User: The target is a polymerase nucleotidyl transferase domain-containing protein from Spirosoma, possibly just one domain of it, and the binder is an 85-residue minibinder.

Target: METILFDIRGNLQPSIRIDLSLQEIEQFFVSPFDLTSKRHELFREYKRYTLDLRSLLGRSFYQWVDGSFISNGFNPNDIDLVSFIDHNSYDEKETLIDQRFSKWSVSQHYVGVDAFTVWTYPVEHKQSAIFQADCAYWQDLFEHTRYNRNRKRFKKGFIQVNIE

Starting binder: GVVEMKQKDLAEFLEALPAGSKVKVLVESKDDGNTYPIVLEIEEKDDGYVVKNLQGKTILTLDEVLEAVDDIANDDNPPVTVKYN

Predicted complex (target, then binder):
Amino acid sequence: METILFDIRGNLQPSIRIDLSLQEIEQFFVSPFDLTSKRHELFREYKRYTLDLRSLLGRSFYQWVDGSFISNGFNPNDIDLVSFIDHNSYDEKETLIDQRFSKWSVSQHYVGVDAFTVWTYPVEHKQSAIFQADCAYWQDLFEHTRYNRNRKRFKKGFIQVNIE
Amino acid sequence: GVVEMKQKDLAEFLEALPAGSKVKVLVESKDDGNTYPIVLEIEEKDDGYVVKNLQGKTILTLDEVLEAVDDIANDDNPPVTVKYN
């Protein structure tokens, strides 16, 4: 179990993918903040989103979590995440996932949650290369801040959560 | 104490604080509208500042503190709020 660190700019360190449980996310990114912080409501909505998706799928999946929620900023407006879902489960539930758990529809049901979904494929599957490309895209996006007005961006960590 | 000032005035203010002062510089980001703290403990004025967000292990120059304010704010000479004791 590692301690959570932020650099002087408030970005998560080390600048790698860090494995945390839902309980550890609450411990590090919610509980240290005053009850007036939007973090408390965002975490409740994120947890509701995640447990609803777990129930829909009927099996485990994992997420990557990013954005100002995993910074040390006092009052983030949203929580950004990607859920990685086995392609067989996705095919069976595609319509409901797309209606409620991905992209534009998410914020209508889960306030402050900005979520995407990715289909996962085992390494031997013919679609494995597409999955690897998706992983590379999201990892690059989540391990950097946005460019600032001086055309600078900074490396930062992001969170992986295994939903068992 | 609590004071508001512009970034350009921050250096002089921090230099005037006695060693051992605990300081929180609150910076509002134009990028996300969020407020980020830079937590400092003033060490011997010759050597620099301790950043609490790195568990007190980082010694920074005053210029590095000012650069961080600029990077967080994403704005020219932003206002900051300084809490100190």

Where do they meet?

Expert: The site consists of target loops, around Thr3 to Arg9, Ser68 to Asn77 and Arg146 to Phe154. The binder presents mainly its third strand and second helix. All structures and binding effects here are computed predictions, not measurements.

User: The starting binder is the reference, and each step is compared with the best design so far. What about Q55N/E64A? Binder Gln55 grazes target Leu5, and Glu64 grazes target Ile8.

Expert: The pair is predicted to be neutral, so the reference stays. Asn55 brushes target Leu5, Phe6, Asp7 and Asn72, while Ala64 still grazes Ile8. Such light contacts probably contribute little.

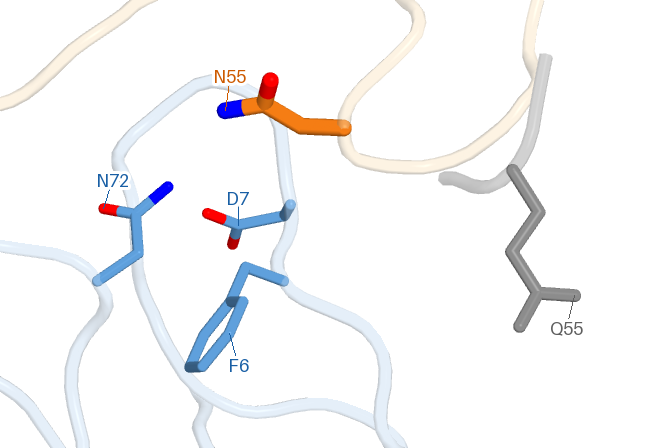
Q55N near target Phe6, Asp7 and Asn72, with the old binder overlaid on the new pose; old side chains are gray, new ones orange and target residues blue. Only one of the repeated predictions is pictured each time, with dashes for its possible hydrogen bonds; the text goes by what most predictions agree on, which may be fewer bonds.

User: And L60I/D71W/N74L? Binder Leu60 rests on target Ile8. Asp71 contacts target Phe154 and forms salt bridges with Arg9 and Lys152, while Asn74 touches target Asn148 and hydrogen-bonds to the Arg149 backbone.

Expert: These swaps are predicted to be tolerated but are not kept. Ile60 still meets target Ile8, Trp71 spreads over Arg9, Thr145, Arg146, Asn148 and Phe154, and Leu74 lies against Arg146 and Arg149. New packing, including some on target Phe74, may offset the lost polar bonds.

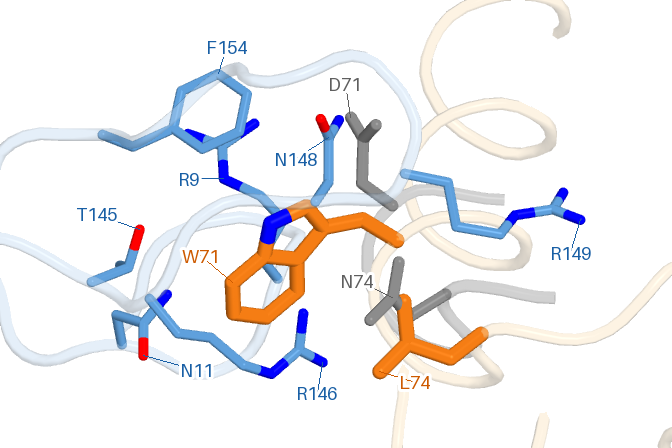
D71W and N74L among target Arg9, Arg146, Asn148, Arg149 and Phe154.

User: What does D32N do? Binder Asp32 skims target Ser68 and Asn77.

Expert: No real change is predicted, and the reference stands. The backbone of Asn32 bonds to target Asn77, an interaction that needs no particular side chain.

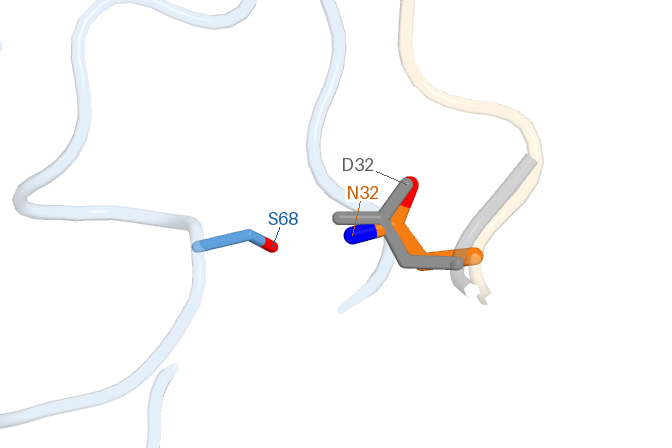
D32N beside target Ser68.

User: What about L54I, at a binder loop position without steady target contact?

Expert: It is predicted to be neutral and is set aside. Ile54 is similarly hydrophobic and also stays clear of the target.

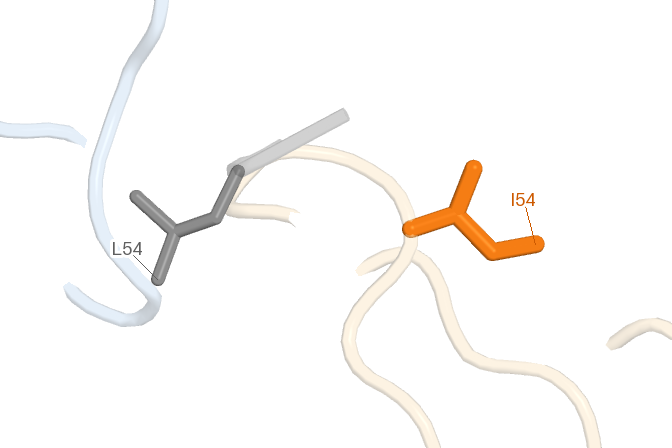
L54I, with the old binder overlaid on the new pose and no target residue near enough to draw.

User: And K22L? Lys22, on the binder's second strand, has no steady target contact either.

Expert: The predicted effect is positive, and this becomes the reference. Leu22 makes no lasting contact, so the interface does not explain the gain. Leucine might suit the binder's own fold better.

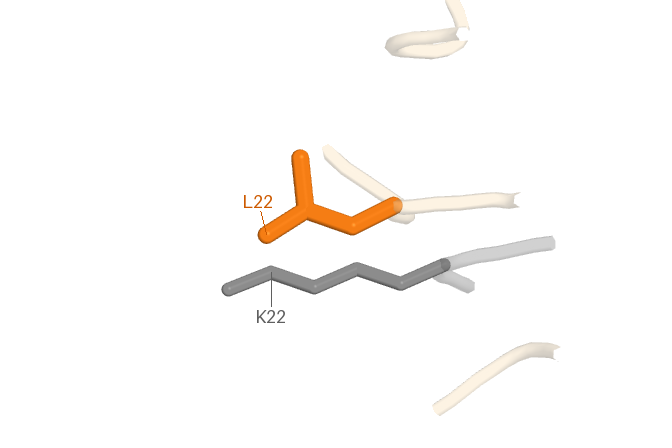
K22L, with no target residue near enough to draw.

User: How does P37S/I72Q fare? Binder Pro37 sits against target Asn72, bonding to it through the backbone, and binder Ile72 leans on target Arg9.

Expert: It is predicted to be strongly damaging and is dropped. Ser37 keeps the backbone bond and Gln72 bonds to the Arg9 backbone, but both lose their packing, as does binder Gln55 on target Phe6. Polar bonds seem a poor substitute for nonpolar contact here, though neither swap is isolated.

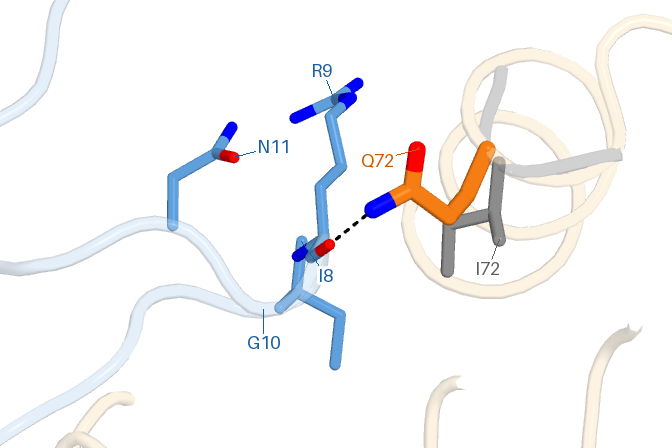
I72Q near target Ile8, Arg9, Gly10 and Asn11.

User: What of L40E? Leu40, on the binder's third strand, only grazes target Ile8.

Expert: The predicted effect is strongly negative, so Leu40 stays. Glu40 has no steady target contact, and hydrogen bonds vanish from binder Pro37 to target Asn72 and from binder Asn53 and Gln55 to target Phe6. A charge in this hydrophobic neighborhood probably unsettles the sheet that positions them.

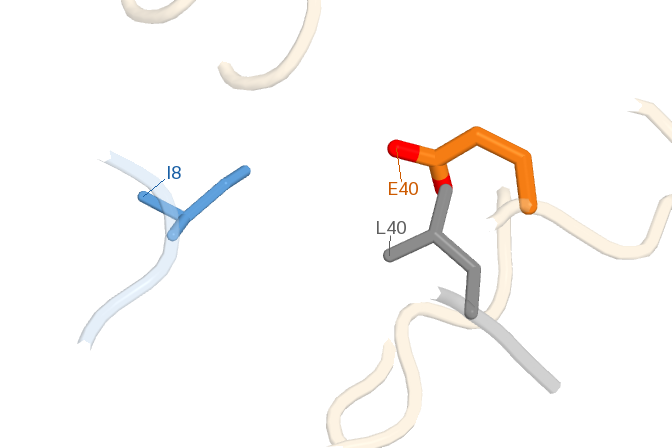
L40E near target Ile8.

User: And N34D/D70E? Binder Asn34 touches target Gly73 and Asn75 and bonds to the Phe74 and Asn75 backbone. Binder Asp70 pairs with target Arg149 and hydrogen-bonds to Asn150.

Expert: This is predicted to be beneficial, and both swaps enter the reference. Asp34 keeps the backbone bonds and adds packing on target Phe74. Glu70 retains the salt bridge without the Asn150 bond. A carboxylate may accept backbone hydrogen bonds better at position 34, but the credit cannot be divided.

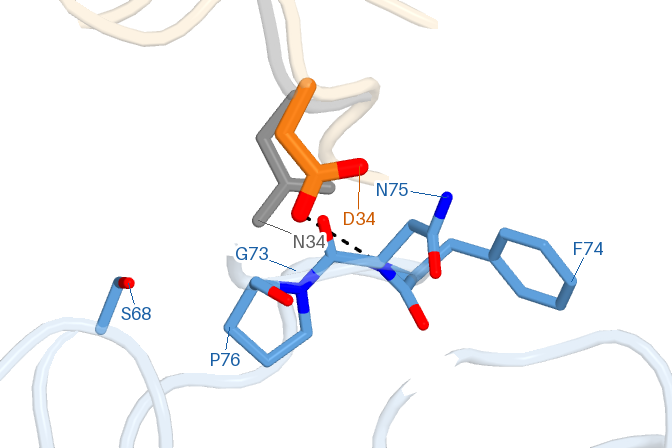
N34D against target Gly73, Phe74, Asn75 and Pro76.

User: What about N74D? Binder Asn74 lies against target Asn148 and Arg149, with hydrogen bonds involving both partners' backbones.

Expert: It is predicted to be tolerated, leaving the reference unchanged. Asp74 keeps the packing and the bond to the Arg149 backbone, but its own backbone bond goes. Binder Asp31 gains a salt bridge with target Arg146, perhaps evening the trade.

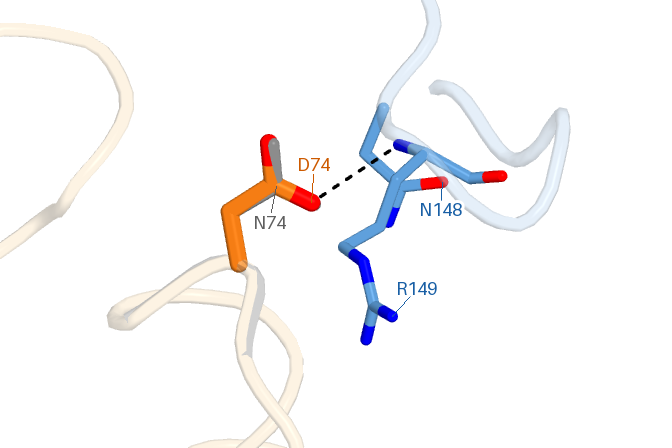
N74D beside target Asn148 and Arg149.

User: And K30E/N74D? Binder Lys30 has no steady contact, and Asn74 again starts against target Asn148 and Arg149.

Expert: The combination is predicted to be neutral and is not adopted. Glu30 stays off the target, Asp74 behaves as before, and binder Asp31 again pairs with Arg146, while Glu70 loses Arg149. Extra negative charge alone seems insufficient.

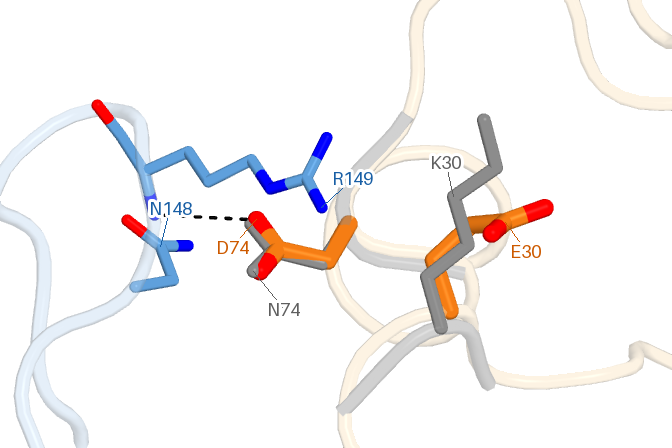
N74D and K30E, with target Asn148 and Arg149.

User: What happens with L17R/E70D/D76P? Binder Leu17 is off the interface, Glu70 pairs with target Arg149, and Asp76 brushes that arginine.

Expert: They are predicted to be severely deleterious and are discarded. No reliable binding pose emerges. Aspartate already serves at position 70 in the starting binder, so suspicion falls more on the new arginine or proline disturbing the fold.

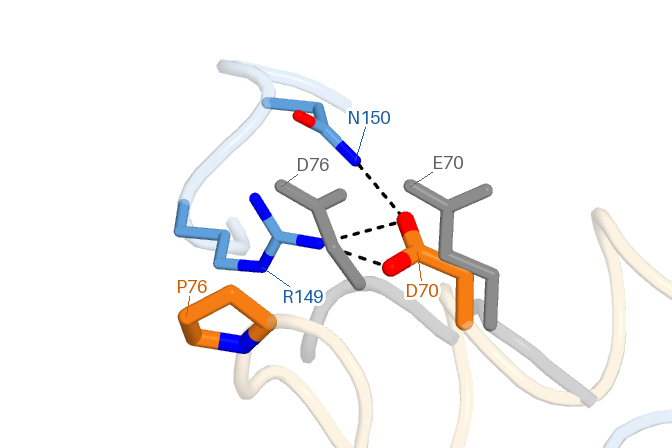
E70D and D76P, with target Arg149 and Asn150.

User: How about N53P/E70P? Binder Asn53 bonds to the backbone of target Phe6 and touches Ile8, while Glu70 has its salt bridge with Arg149.

Expert: The predicted effect is sharply negative, with no trustworthy placement, and the reference holds. Proline can make neither polar interaction and tends to disrupt strands and helices, so either swap could be responsible.

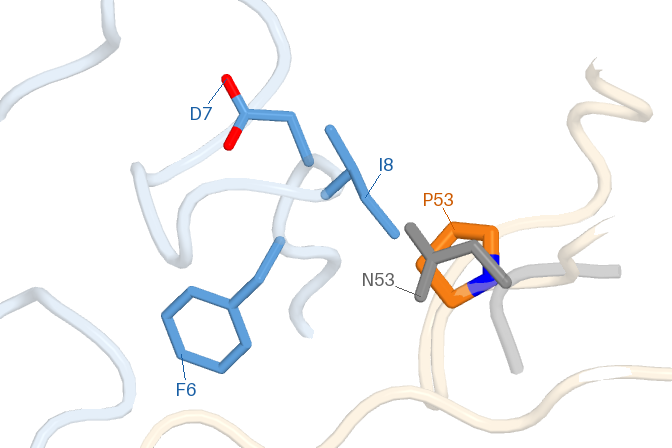
N53P overlaid on the earlier pose, near target Phe6, Asp7 and Ile8.

User: And D34Y? Binder Asp34 nestles against target Gly73, Phe74 and Asn75, bonding to that loop's backbone.

Expert: It is predicted to be highly damaging, so Asp34 remains. Tyr34 shifts to target Ser68, Asn75, Pro76 and Asn77, bonding to the Asn77 backbone instead, and binder Asn53 loses its bond to Phe6. The ring is probably too bulky for a spot that suits aspartate or asparagine.

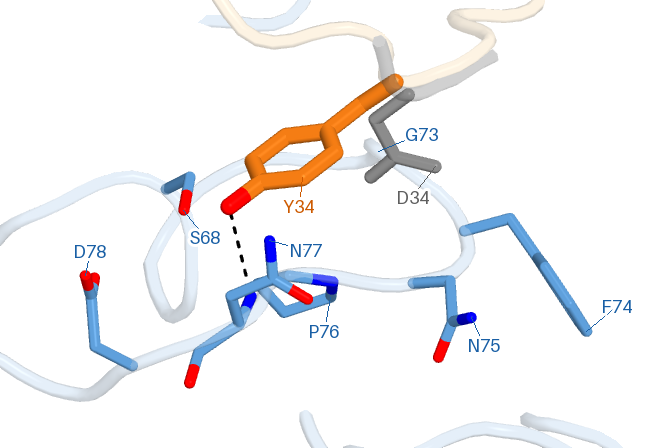
D34Y along the target loop containing Ser68 and Gly73 to Asp78.

User: What about T35I/A68N/D71Y? Binder Thr35 pairs backbones with target Phe74, Ala68 sits on target Ile8, and Asp71 engages Arg9, Lys152 and Phe154.

Expert: A large negative effect is predicted, without a dependable pose, and nothing is kept. Tryptophan at 71 is tolerated in an earlier combination, so an aromatic there is not obviously the cause. Asn68 may crowd Ile8, but this step cannot separate the swaps.

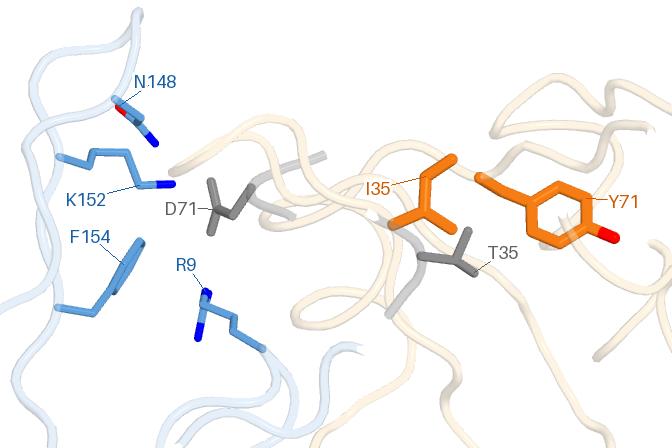
D71Y and T35I overlaid on the earlier pose, with target Arg9, Asn148, Lys152 and Phe154.

User: And A68K by itself, replacing that binder alanine on target Ile8?

Expert: It is predicted to be strongly deleterious, so Ala68 stays. The binder again finds no convincing placement. A long, charged side chain probably cannot fit against Ile8, and target Arg9 may repel it.

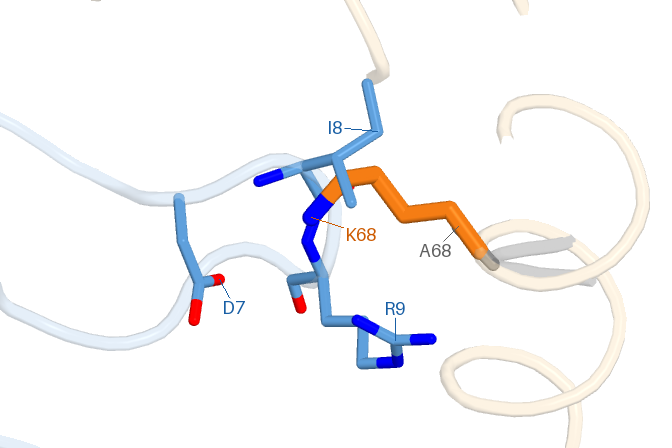
A68K overlaid on the earlier pose, near target Asp7, Ile8 and Arg9.

User: What does G56S do? Binder Gly56 shares a backbone hydrogen bond with target Phe6.

Expert: It is predicted to be tolerated but is not carried forward. Ser56 only skims target Leu5, Phe6 and Asp7. Binder Asn53 loses its Phe6 bond and Lys57 its contact with Leu5, so the contacts do not explain the unchanged outcome.

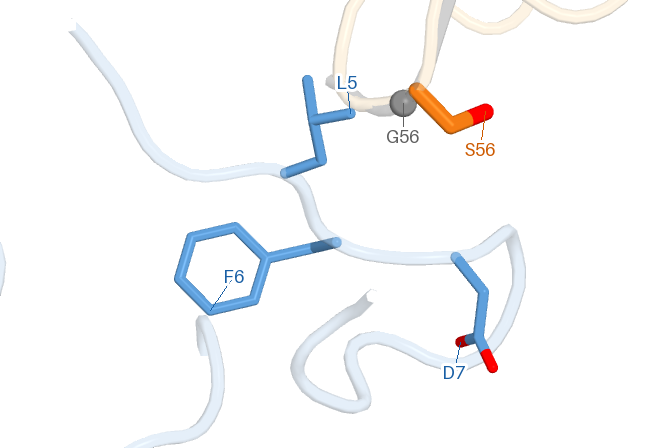
G56S beside target Leu5, Phe6 and Asp7.

User: And K24E/L60V/N74D? Binder Lys24 has no steady contact, Leu60 rests on target Ile8, and Asn74 contacts target Asn148 and Arg149.

Expert: The trio is predicted to be advantageous and becomes the reference. Glu24 grazes target Phe74, Val60 only brushes Ile8, and Asp74 holds Arg149, although Glu70 loses its salt bridge. Binder Leu26, Thr35 and Pro37 now close around target Phe74. That may help, but similar packing accompanies the neutral L60I/D71W/N74L. Since N74D alone is neutral, the gain probably involves the other swaps.

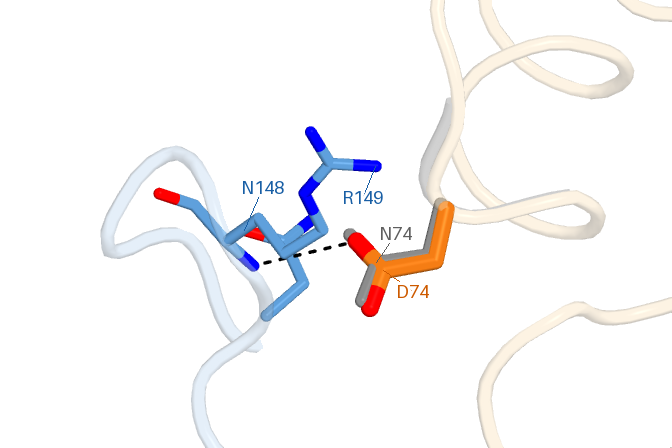
N74D beside target Asn148 and Arg149.

User: Which design comes out best overall?

Expert: The one carrying K22L/K24E/N34D/L60V/D70E/N74D. It has a confidently modeled interface and is predicted to be far better than the start.

Final binder: GVVEMKQKDLAEFLEALPAGSLVEVLVESKDDGDTYPIVLEIEEKDDGYVVKNLQGKTIVTLDEVLEAVEDIADDDNPPVTVKYN

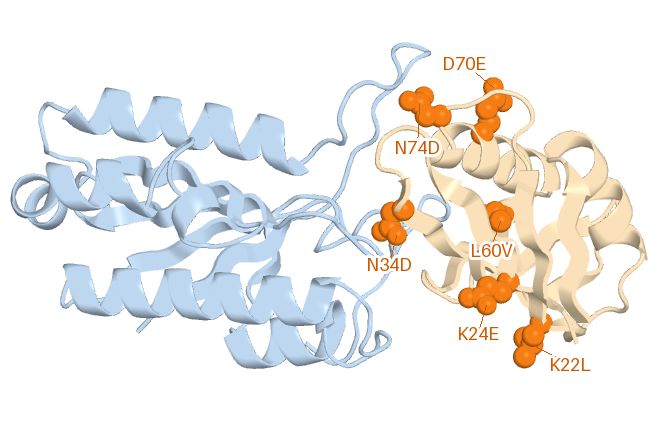
The final complex, with the target pale blue, the binder pale orange and side chains that differ from the start as orange spheres.

User: So what does this target want from a binder?

Expert: The predictions favor a small hydrogen-bond acceptor at binder position 34, preferably Asp in the combination tried, against the backbone of target Phe74 and Asn75. Binder Thr35 pairs backbones with Phe74 and, with Leu26 and Pro37, packs around it.

Target Ile8 favors nonpolar neighbors, namely binder Ile38 and a small Ala68, with Leu40 behind them. Binder Asn53, Gln55 and Gly56 bond to the backbone of target Phe6, though Gly56 can give way to serine.

On the target's basic patch, binder Asp31 meets Arg146, Asp71 meets Arg9 and Lys152, and Asp74 and Asp75 meet Arg149, while Ile72 packs on Arg9. Acids suit this surface, but individual salt bridges appear replaceable. Away from the interface, leucine is favored at binder position 22.

The predictions argue against a bulky ring at binder position 34, a charge at 40 or 68, polar replacements at 37 and 72 together, and prolines at 53 and 70 together.